The starting design is a 64-residue minibinder against a GNAT family N-acetyltransferase from Staphylococcus.

Target sequence: MRKETVIKNITHADVACIQDIAHKHVQMLQGDPTVQKGVTTMMCALYEEMILRCLQYEQECIRVVLRETLVVSYIWAHYDQSSKTVTIESLYTHPDYRQQGIAMELKQYVENWARTLKAHHMIGTVLATNTAMQSLNEKLGYRVQKVIMHKPLDSD

Starting design: MTREELIRKLQEAARATGELELAEFLRRLVSIVKKAPDSFMPADVRFGLEALLFYEEVARSARQ

Computed backbone of the complex, before any changes:
Amino acid sequence: MRKETVIKNITHADVACIQDIAHKHVQMLQGDPTVQKGVTTMMCALYEEMILRCLQYEQECIRVVLRETLVVSYIWAHYDQSSKTVTIESLYTHPDYRQQGIAMELKQYVENWARTLKAHHMIGTVLATNTAMQSLNEKLGYRVQKVIMHKPLDSD
Amino acid sequence: MTREELIRKLQEAARATGELELAEFLRRLVSIVKKAPDSFMPADVRFGLEALLFYEEVARSARQ
């Protein structure tokens, strides 16, 4: 039996996808040195509620790539009408599915969505260690706008 | 607690935190509370209060 790939936008009714996205997002936040460690369960619960409400009350685009029950990739984008800015909040691709153009396709979809909203800007935050995403963004026409510099202190 | 009071507390917490992702989360929550329909407002107030209590507890624990 051949596996089928499903690509779709989700709504607040897609509870399993929302849970998976929240968990992946919180997991990726653990790579940020300024994020509080060790409170992952409550962070996941808070992000599940946030995503659900964003899909209900905000201008959100969350597009998933599914194989059977597996979320192999997703993009989460938010449009702020007052600043006319689309922010890419989260973008994930399962390690076994990388380098197949999935992230490029998802980012291009969100760019088209942003154009239908007449957005003036698209932004996203990329960790300094994520050179692959930095390179992809440069190819898509993003430029560095600002950097966040971190100095750990030795105090307890 | 009123909608306006919750918004003020959330905005204050967002300004006080040093974590960029947390500050963005709280600002997004302010936007949600502003837009919530009246029929869902009690649940959205409860969510906002849970978020505030969680982050206040984390901050208090870190100072010890």
């Amino acid at each position: 039996m051949r596996k089928e790939t499903v690509i779709k936008n989700i709504t607040h009714a897609d509870v399993a996808c929302i849970q998976d996205i929240a968990h992946k997002h919180v997991q990726m936040l653990q790579g940020d040195p300024t994020v509080q460690k060790g409170v992952t369960t409550m962070m996941c619960a808070l992000y599940e509620e946030m995503i659900l409400r964003c899909l209900q009350y905000e201008q959100e685009c969350i597009r998933v790539v599914l194989r059977e029950t597996l979320v192999v990739s997703y993009i989460w984008a938010h449009y702020d009408q007052s600043s006319k800015t689309v922010t890419i909040e989260s973008l994930y691709t399962h390690p076994d599915y990388r380098q197949q153009g999935i992230a490029m396709e998802l980012k291009q979809y969100v760019e088209n969505w942003a154009r239908t909203l007449k957005a003036h800007h698209m932004i996203g935050t990329v960790l300094a260690t994520n050179t692959a995403m930095q390179s992809l963004n440069e190819k898509l026409g993003y430029r560095v706008q600002k950097v966040i510099m971190h100095k750990p202190l030795d105090s307890d | 607690m009123t909608r306006e009071e919750l918004i003020r507390k959330l905005q204050e917490a967002a300004r006080a935190t040093g974590e960029l992702e947390l500050a963005e989360f709280l600002r997004r929550l302010v936007s949600i509370v502003k837009k919530a329909p009246d029929s869902f407002m009690p649940a959205d107030v409860r969510f906002g209060l849970e978020a505030l209590l969680f982050y206040e507890e984390v901050a208090r624990s870190a100072r010890q």

The binder sits on the target mainly through its second and third helices. Binder Phe25, Ile32, Phe47 and Phe54 cover a largely nonpolar surface that includes target Met42, Leu46 and Met50, while binder Arg28, Lys35 and Asp44 form salt bridges. All structures here are model-generated and all binding effects predicted from them, not measured. Each round alters the working design, meaning the best so far, and substitutions carry forward only where stated.

Q: In round 1, does S61R improve the binder's predicted affinity?

A: No, predicted affinity drops sharply. Binder Ser61, on helix 3, has no steady target contact, and the arginine variant cannot be placed reliably. The contacts do not explain the loss.

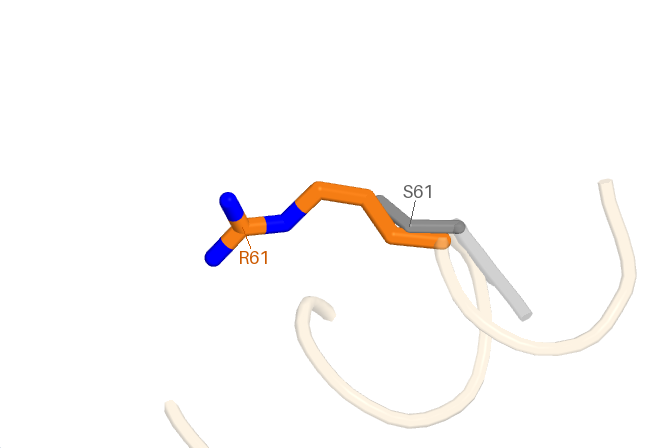
S61R, with the old side chain gray and the new one orange; target residues, blue elsewhere, are too distant to be drawn. These views use one predicted model apiece and draw its polar contacts as dashes; a bond that most other predictions lack is treated as absent in the text.

Q: Suppose I32F/F47R were present. Would the design be expected to bind more poorly?

A: Yes, far more poorly in the model, with no dependable pose. Binder Ile32 on helix 2 and Phe47 on helix 3 both rest against target Met50 and Arg53. A ring at 32 may crowd this patch, and arginine at 47 may repel Arg53, but their effects cannot be separated.

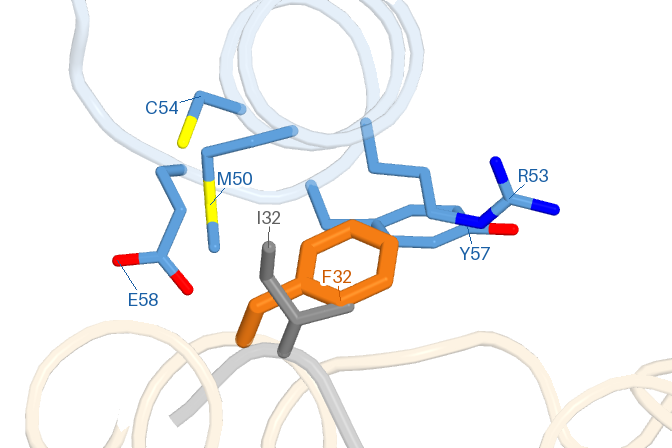
I32F, overlaid on the earlier pose, with target Met50, Arg53, Tyr57 and Glu58.

Q: Would the E19L variant bind more weakly than the working design, or more strongly?

A: Probably neither; the predictions are roughly equal. Binder Glu19, in a loop, lies along target Thr34, Val35 and Gln36 and hydrogen-bonds to the Gln36 backbone. Leucine only grazes Thr34, so those contacts seem to add little.

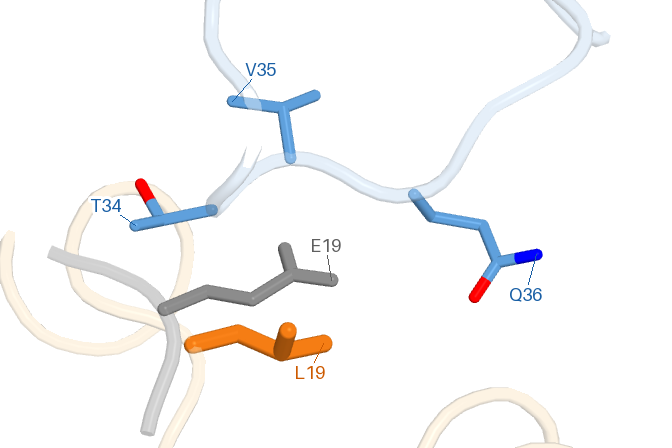
E19L beside target Thr34, Val35 and Gln36.

Q: Is R28Q/E50M a gain-of-affinity pair?

A: No, it greatly reduces predicted affinity and leaves the pose uncertain. Binder Arg28, on helix 2, forms salt bridges with target Glu60 and Glu89, hydrogen-bonds to His78 and leans on Met50. Binder Glu50, on helix 3, has no steady partner. Neutral glutamine cannot keep the salt bridges, a plausible cause that this round does not isolate.

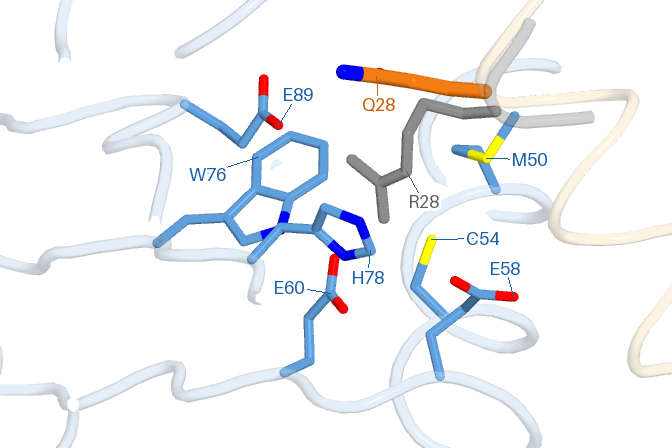
R28Q, overlaid on the earlier pose, with target Met50, Glu60, His78 and Glu89.

Q: Is the F25M variant a stronger or weaker binder than the working design?

A: Much weaker, by prediction. Binder Phe25, on helix 2, nestles against target Leu46, Tyr47 and Met50, whereas the variant finds no convincing fit. Methionine is also nonpolar, so the ring's shape and rigidity probably matter.

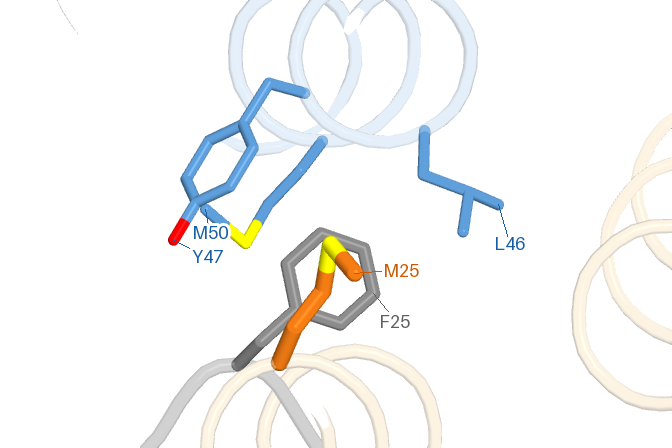
F25M among target Leu46, Tyr47 and Met50.

Q: Does the K35S variant bind less or more avidly than the working design?

A: Far less avidly, as modelled. Binder Lys35, on helix 2, lies against target Glu58 and forms a salt bridge with it. Serine has neither the reach nor the charge, which may be why the variant cannot be positioned with confidence.

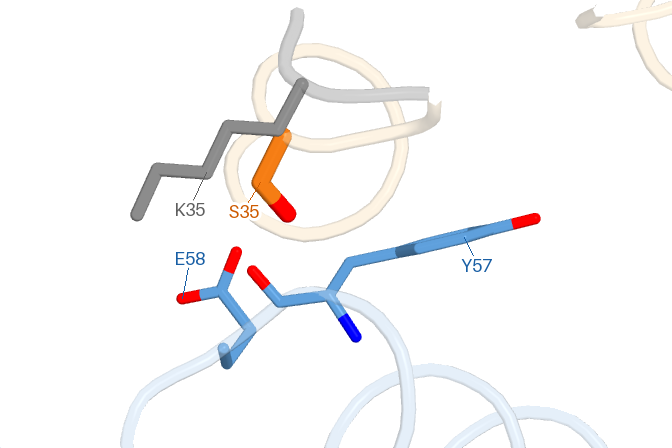
K35S, overlaid on the earlier pose, with target Tyr57 and Glu58.

Q: Could you tell me whether E21R improves affinity?

A: No, computed affinity drops. Binder Glu21, on helix 2, touches target Leu29 and sits near the like-charged Asp32. Reversing the charge looks attractive, yet the variant has no reliable pose, and the contacts do not say why.

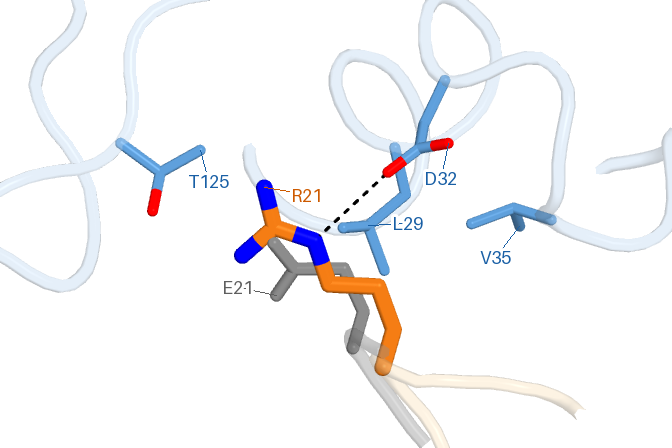
E21R near target Leu29, Asp32 and Val35.

Q: Suppose E24Y were present. Would this become a poorer binder?

A: No, a far better one by prediction. Binder Glu24, on helix 2, holds a negative charge near target Glu89. Tyrosine instead rests against Glu89 and hydrogen-bonds to it, probably turning repulsion into attraction. Meanwhile binder Glu19 loses its contact with target Val35 and its hydrogen bond to Gln36. E24Y joins the working design.

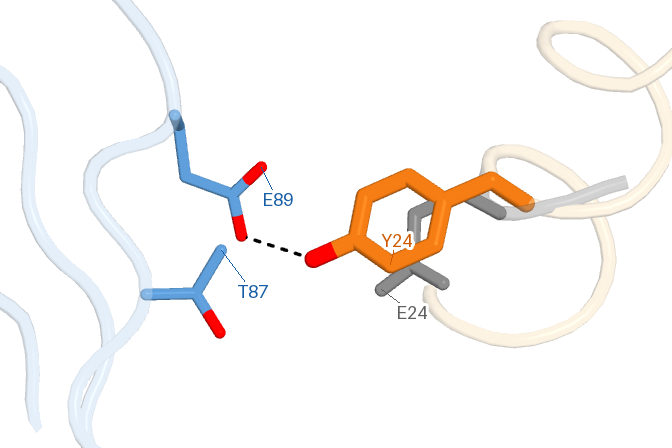
E24Y beside target Thr87 and Glu89.

Q: Would the D44M variant bind more weakly than the working design, or more strongly?

A: Much more strongly, the model suggests. On helix 3, binder Asp44's salt bridge with target Arg53 gives way to methionine packing against that arginine. Nonpolar contact may suit this spot because it avoids the cost of stripping water from a carboxylate. Elsewhere, binder Glu19 regains its hydrogen bond to target Gln36, and binder Ile32 trades target Tyr57 for Glu58. D44M is carried forward.

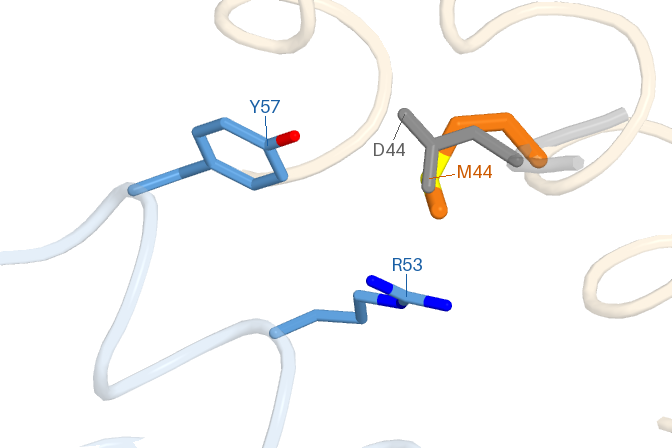
D44M beside target Arg53 and Tyr57.

Q: Is S31Y a gain-of-affinity substitution?

A: No, it reduces predicted affinity. Binder Ser31, on helix 2, hydrogen-bonds to target Glu58, which tyrosine hardly touches. Binder Lys35 also stops packing against Glu58, although binder Arg28 gains a salt bridge to it. The large ring seems to disturb a close polar arrangement.

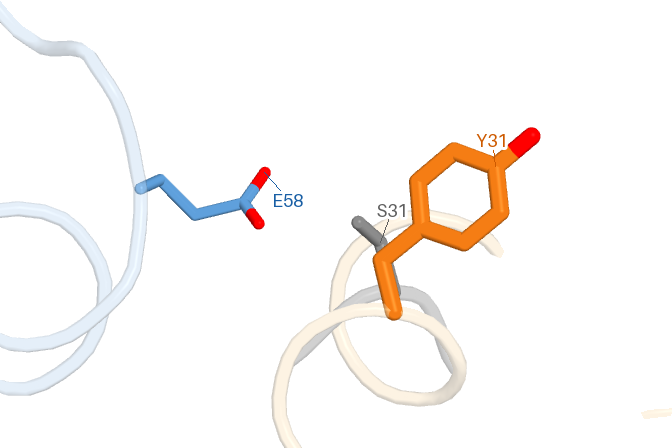
S31Y beside target Glu58.

Q: Is the S61H variant a stronger or weaker binder than the working design?

A: Neither; it is predicted to be about on par. Binder Ser61 now brushes target Gln36. Histidine makes fuller contact there, and binder Glu57 meets target Met42, but these additions bring no evident benefit.

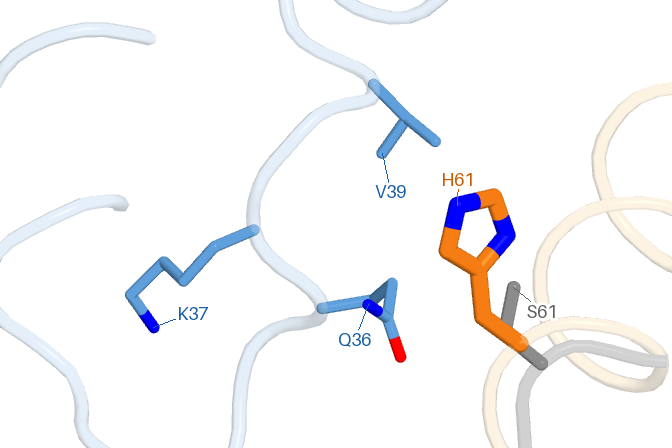
S61H near target Gln36, Lys37 and Val39.

Q: May I ask whether the R28N variant binds less or more avidly than the working design?

A: Far less avidly, by prediction, and without a trustworthy pose. Short, neutral asparagine cannot reproduce binder Arg28's salt bridges to target Glu60 and Glu89. As a lone substitution, it points to a need for arginine's length and charge.

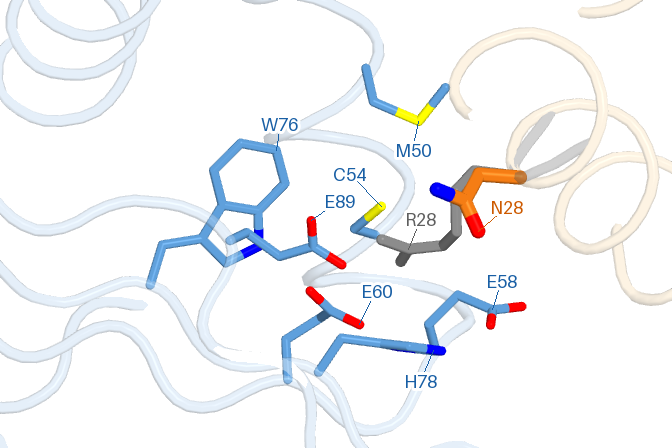
R28N, overlaid on the earlier pose, with target Met50, Glu60, His78 and Glu89.

Q: Does F54H improve the binder's affinity?

A: No, computed affinity is steady. Binder Phe54, on helix 3, contacts target Val39, Met42, Met43 and Leu46, and histidine keeps them all. A smaller, more polar ring apparently serves as well.

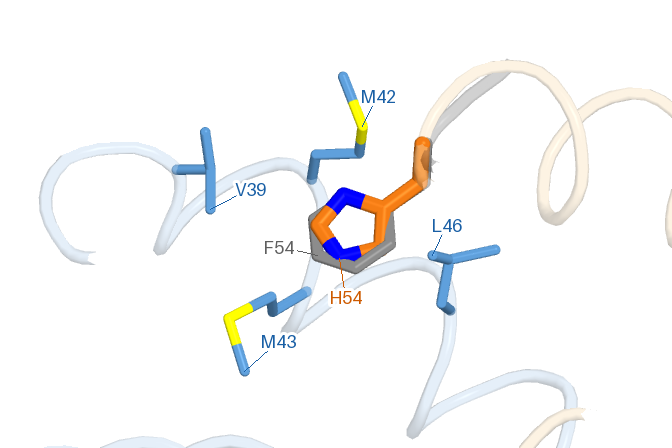
F54H among target Val39, Met42, Met43 and Leu46.

Q: Suppose E50M alone were added. Would this become a poorer binder?

A: No, it is modelled as about as good as before. Binder Glu50 now lies near the like-charged target Glu49, while methionine settles against target Ala45 and Leu46, without apparent gain. This suggests R28Q caused the loss in round 4, though the working design has since changed.

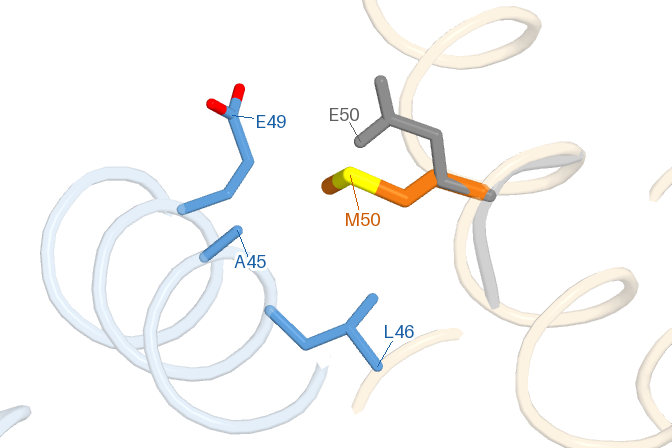
E50M near target Ala45, Leu46 and Glu49.

Q: Would the I32D variant bind more weakly than the working design, or more strongly?

A: Much more weakly, according to the prediction, and its placement is unresolved. Binder Ile32 is tucked against target Met50, Arg53, Cys54 and Glu58. Aspartate probably sacrifices nonpolar packing while bringing a negative charge close to Glu58.

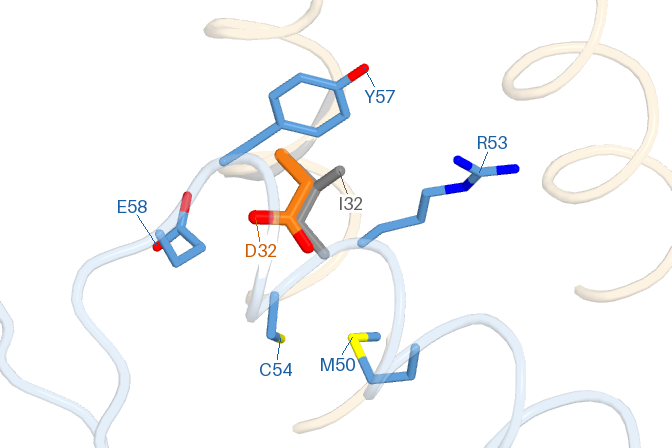
I32D, overlaid on the earlier pose, with target Met50, Arg53, Cys54 and Glu58.

Q: Is F40D/S61R a gain-of-affinity pair?

A: Yes, predicted affinity improves. On helix 3, binder Phe40 only skims target Tyr57, whereas aspartate hydrogen-bonds to it and forms a salt bridge with target Arg53. At the helix's other end, binder Arg61 lies against target Gln36 and Val39, where serine made only glancing contact with Gln36. Binder Glu50 is also no longer close to target Glu49. Neither substitution can take sole credit, and S61R alone fared badly in round 1, so context seems to matter. Both are carried forward.

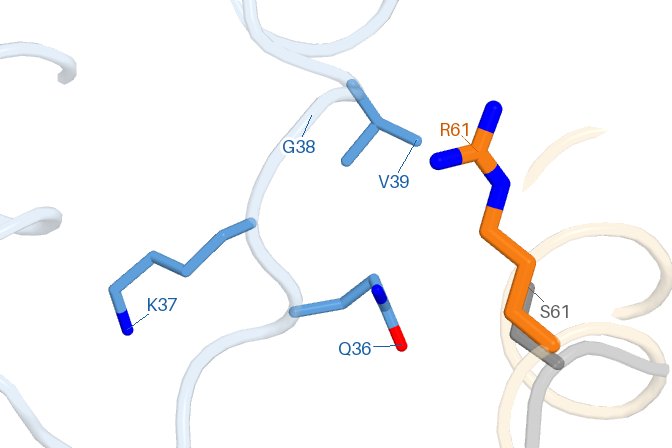
S61R beside target Gln36, Lys37, Gly38 and Val39.

Q: Is the M44W/F54K variant a stronger or weaker binder than the working design?

A: Far weaker, as computed. Tryptophan at binder position 44 keeps target Arg53 and adds Tyr57, but lysine at 54 retains only target Met42. Binder Phe47 loses target Arg53, and binder Arg61 loses target Gln36 and Val39. Charge on a nonpolar patch, tryptophan's bulk, or both could be responsible.

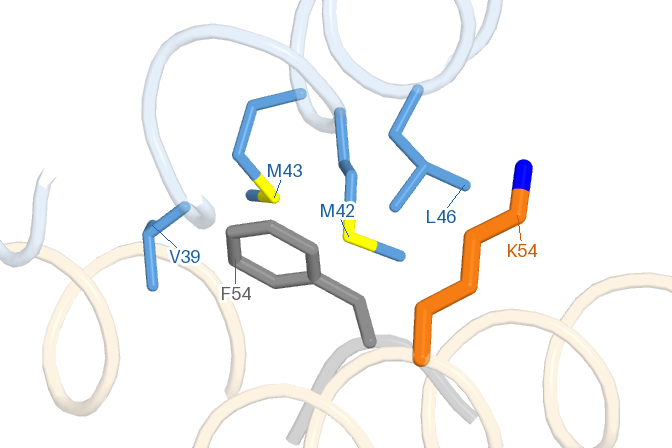
F54K with target Val39, Met42, Met43 and Leu46.

Q: Does the F54V variant bind less or more avidly than the working design?

A: About equally avidly, in the model. Valine keeps target Met42 and Leu46 but gives up Val39 and Met43. Other contacts may compensate: binder Ala51 reaches target Leu46, binder Val58 reaches target Val39, and binder Ile32 gains a backbone hydrogen bond to target Glu58.

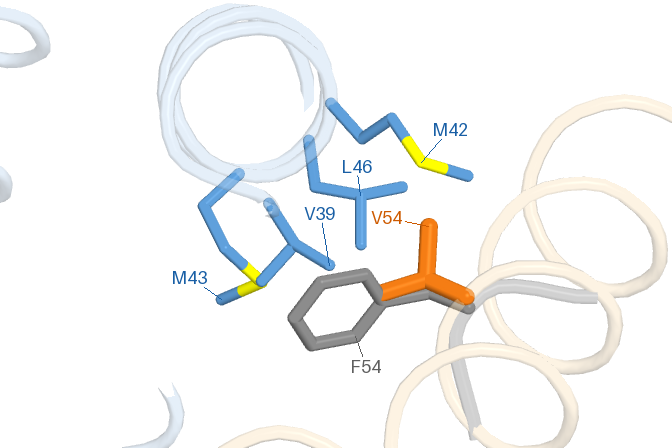
F54V with target Val39, Met42, Met43 and Leu46.

The best design overall is the round 16 variant, which carries E24Y/F40D/D44M/S61R. Its interface is modelled with confidence, and it is predicted to bind far better than the start.

Final design: MTREELIRKLQEAARATGELELAYFLRRLVSIVKKAPDSDMPAMVRFGLEALLFYEEVARRARQ

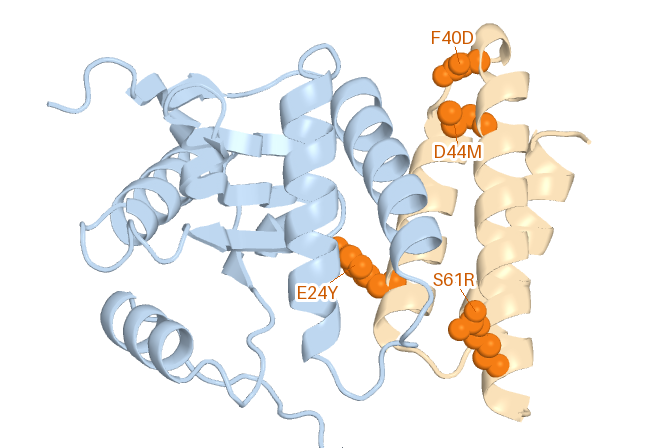
The final complex, with the target pale blue, the binder pale orange and the E24Y/F40D/D44M/S61R side chains as orange spheres.

Against this target, the predictions favor a nonpolar core over target Leu46 and Met50, supplied by binder Phe25, Ile32 and probably Phe47, which is never changed alone. Beside it, target Glu58, Glu60 and Glu89 are best met by positive charges and hydrogen-bond donors: binder Arg28 and Lys35, a small serine at 31, and tyrosine rather than glutamate at 24. Around target Arg53, they favor methionine at binder position 44, while aspartate at 40 is supported only together with Arg61.

Binder position 19 tolerates leucine, 50 tolerates methionine, and 54 accepts histidine or valine. The predictions argue against short, neutral residues at binder positions 28 and 35, methionine in place of the ring at 25, an acid at 32, a bulky ring at 31, arginine at 21, and the pairs I32F/F47R and M44W/F54K.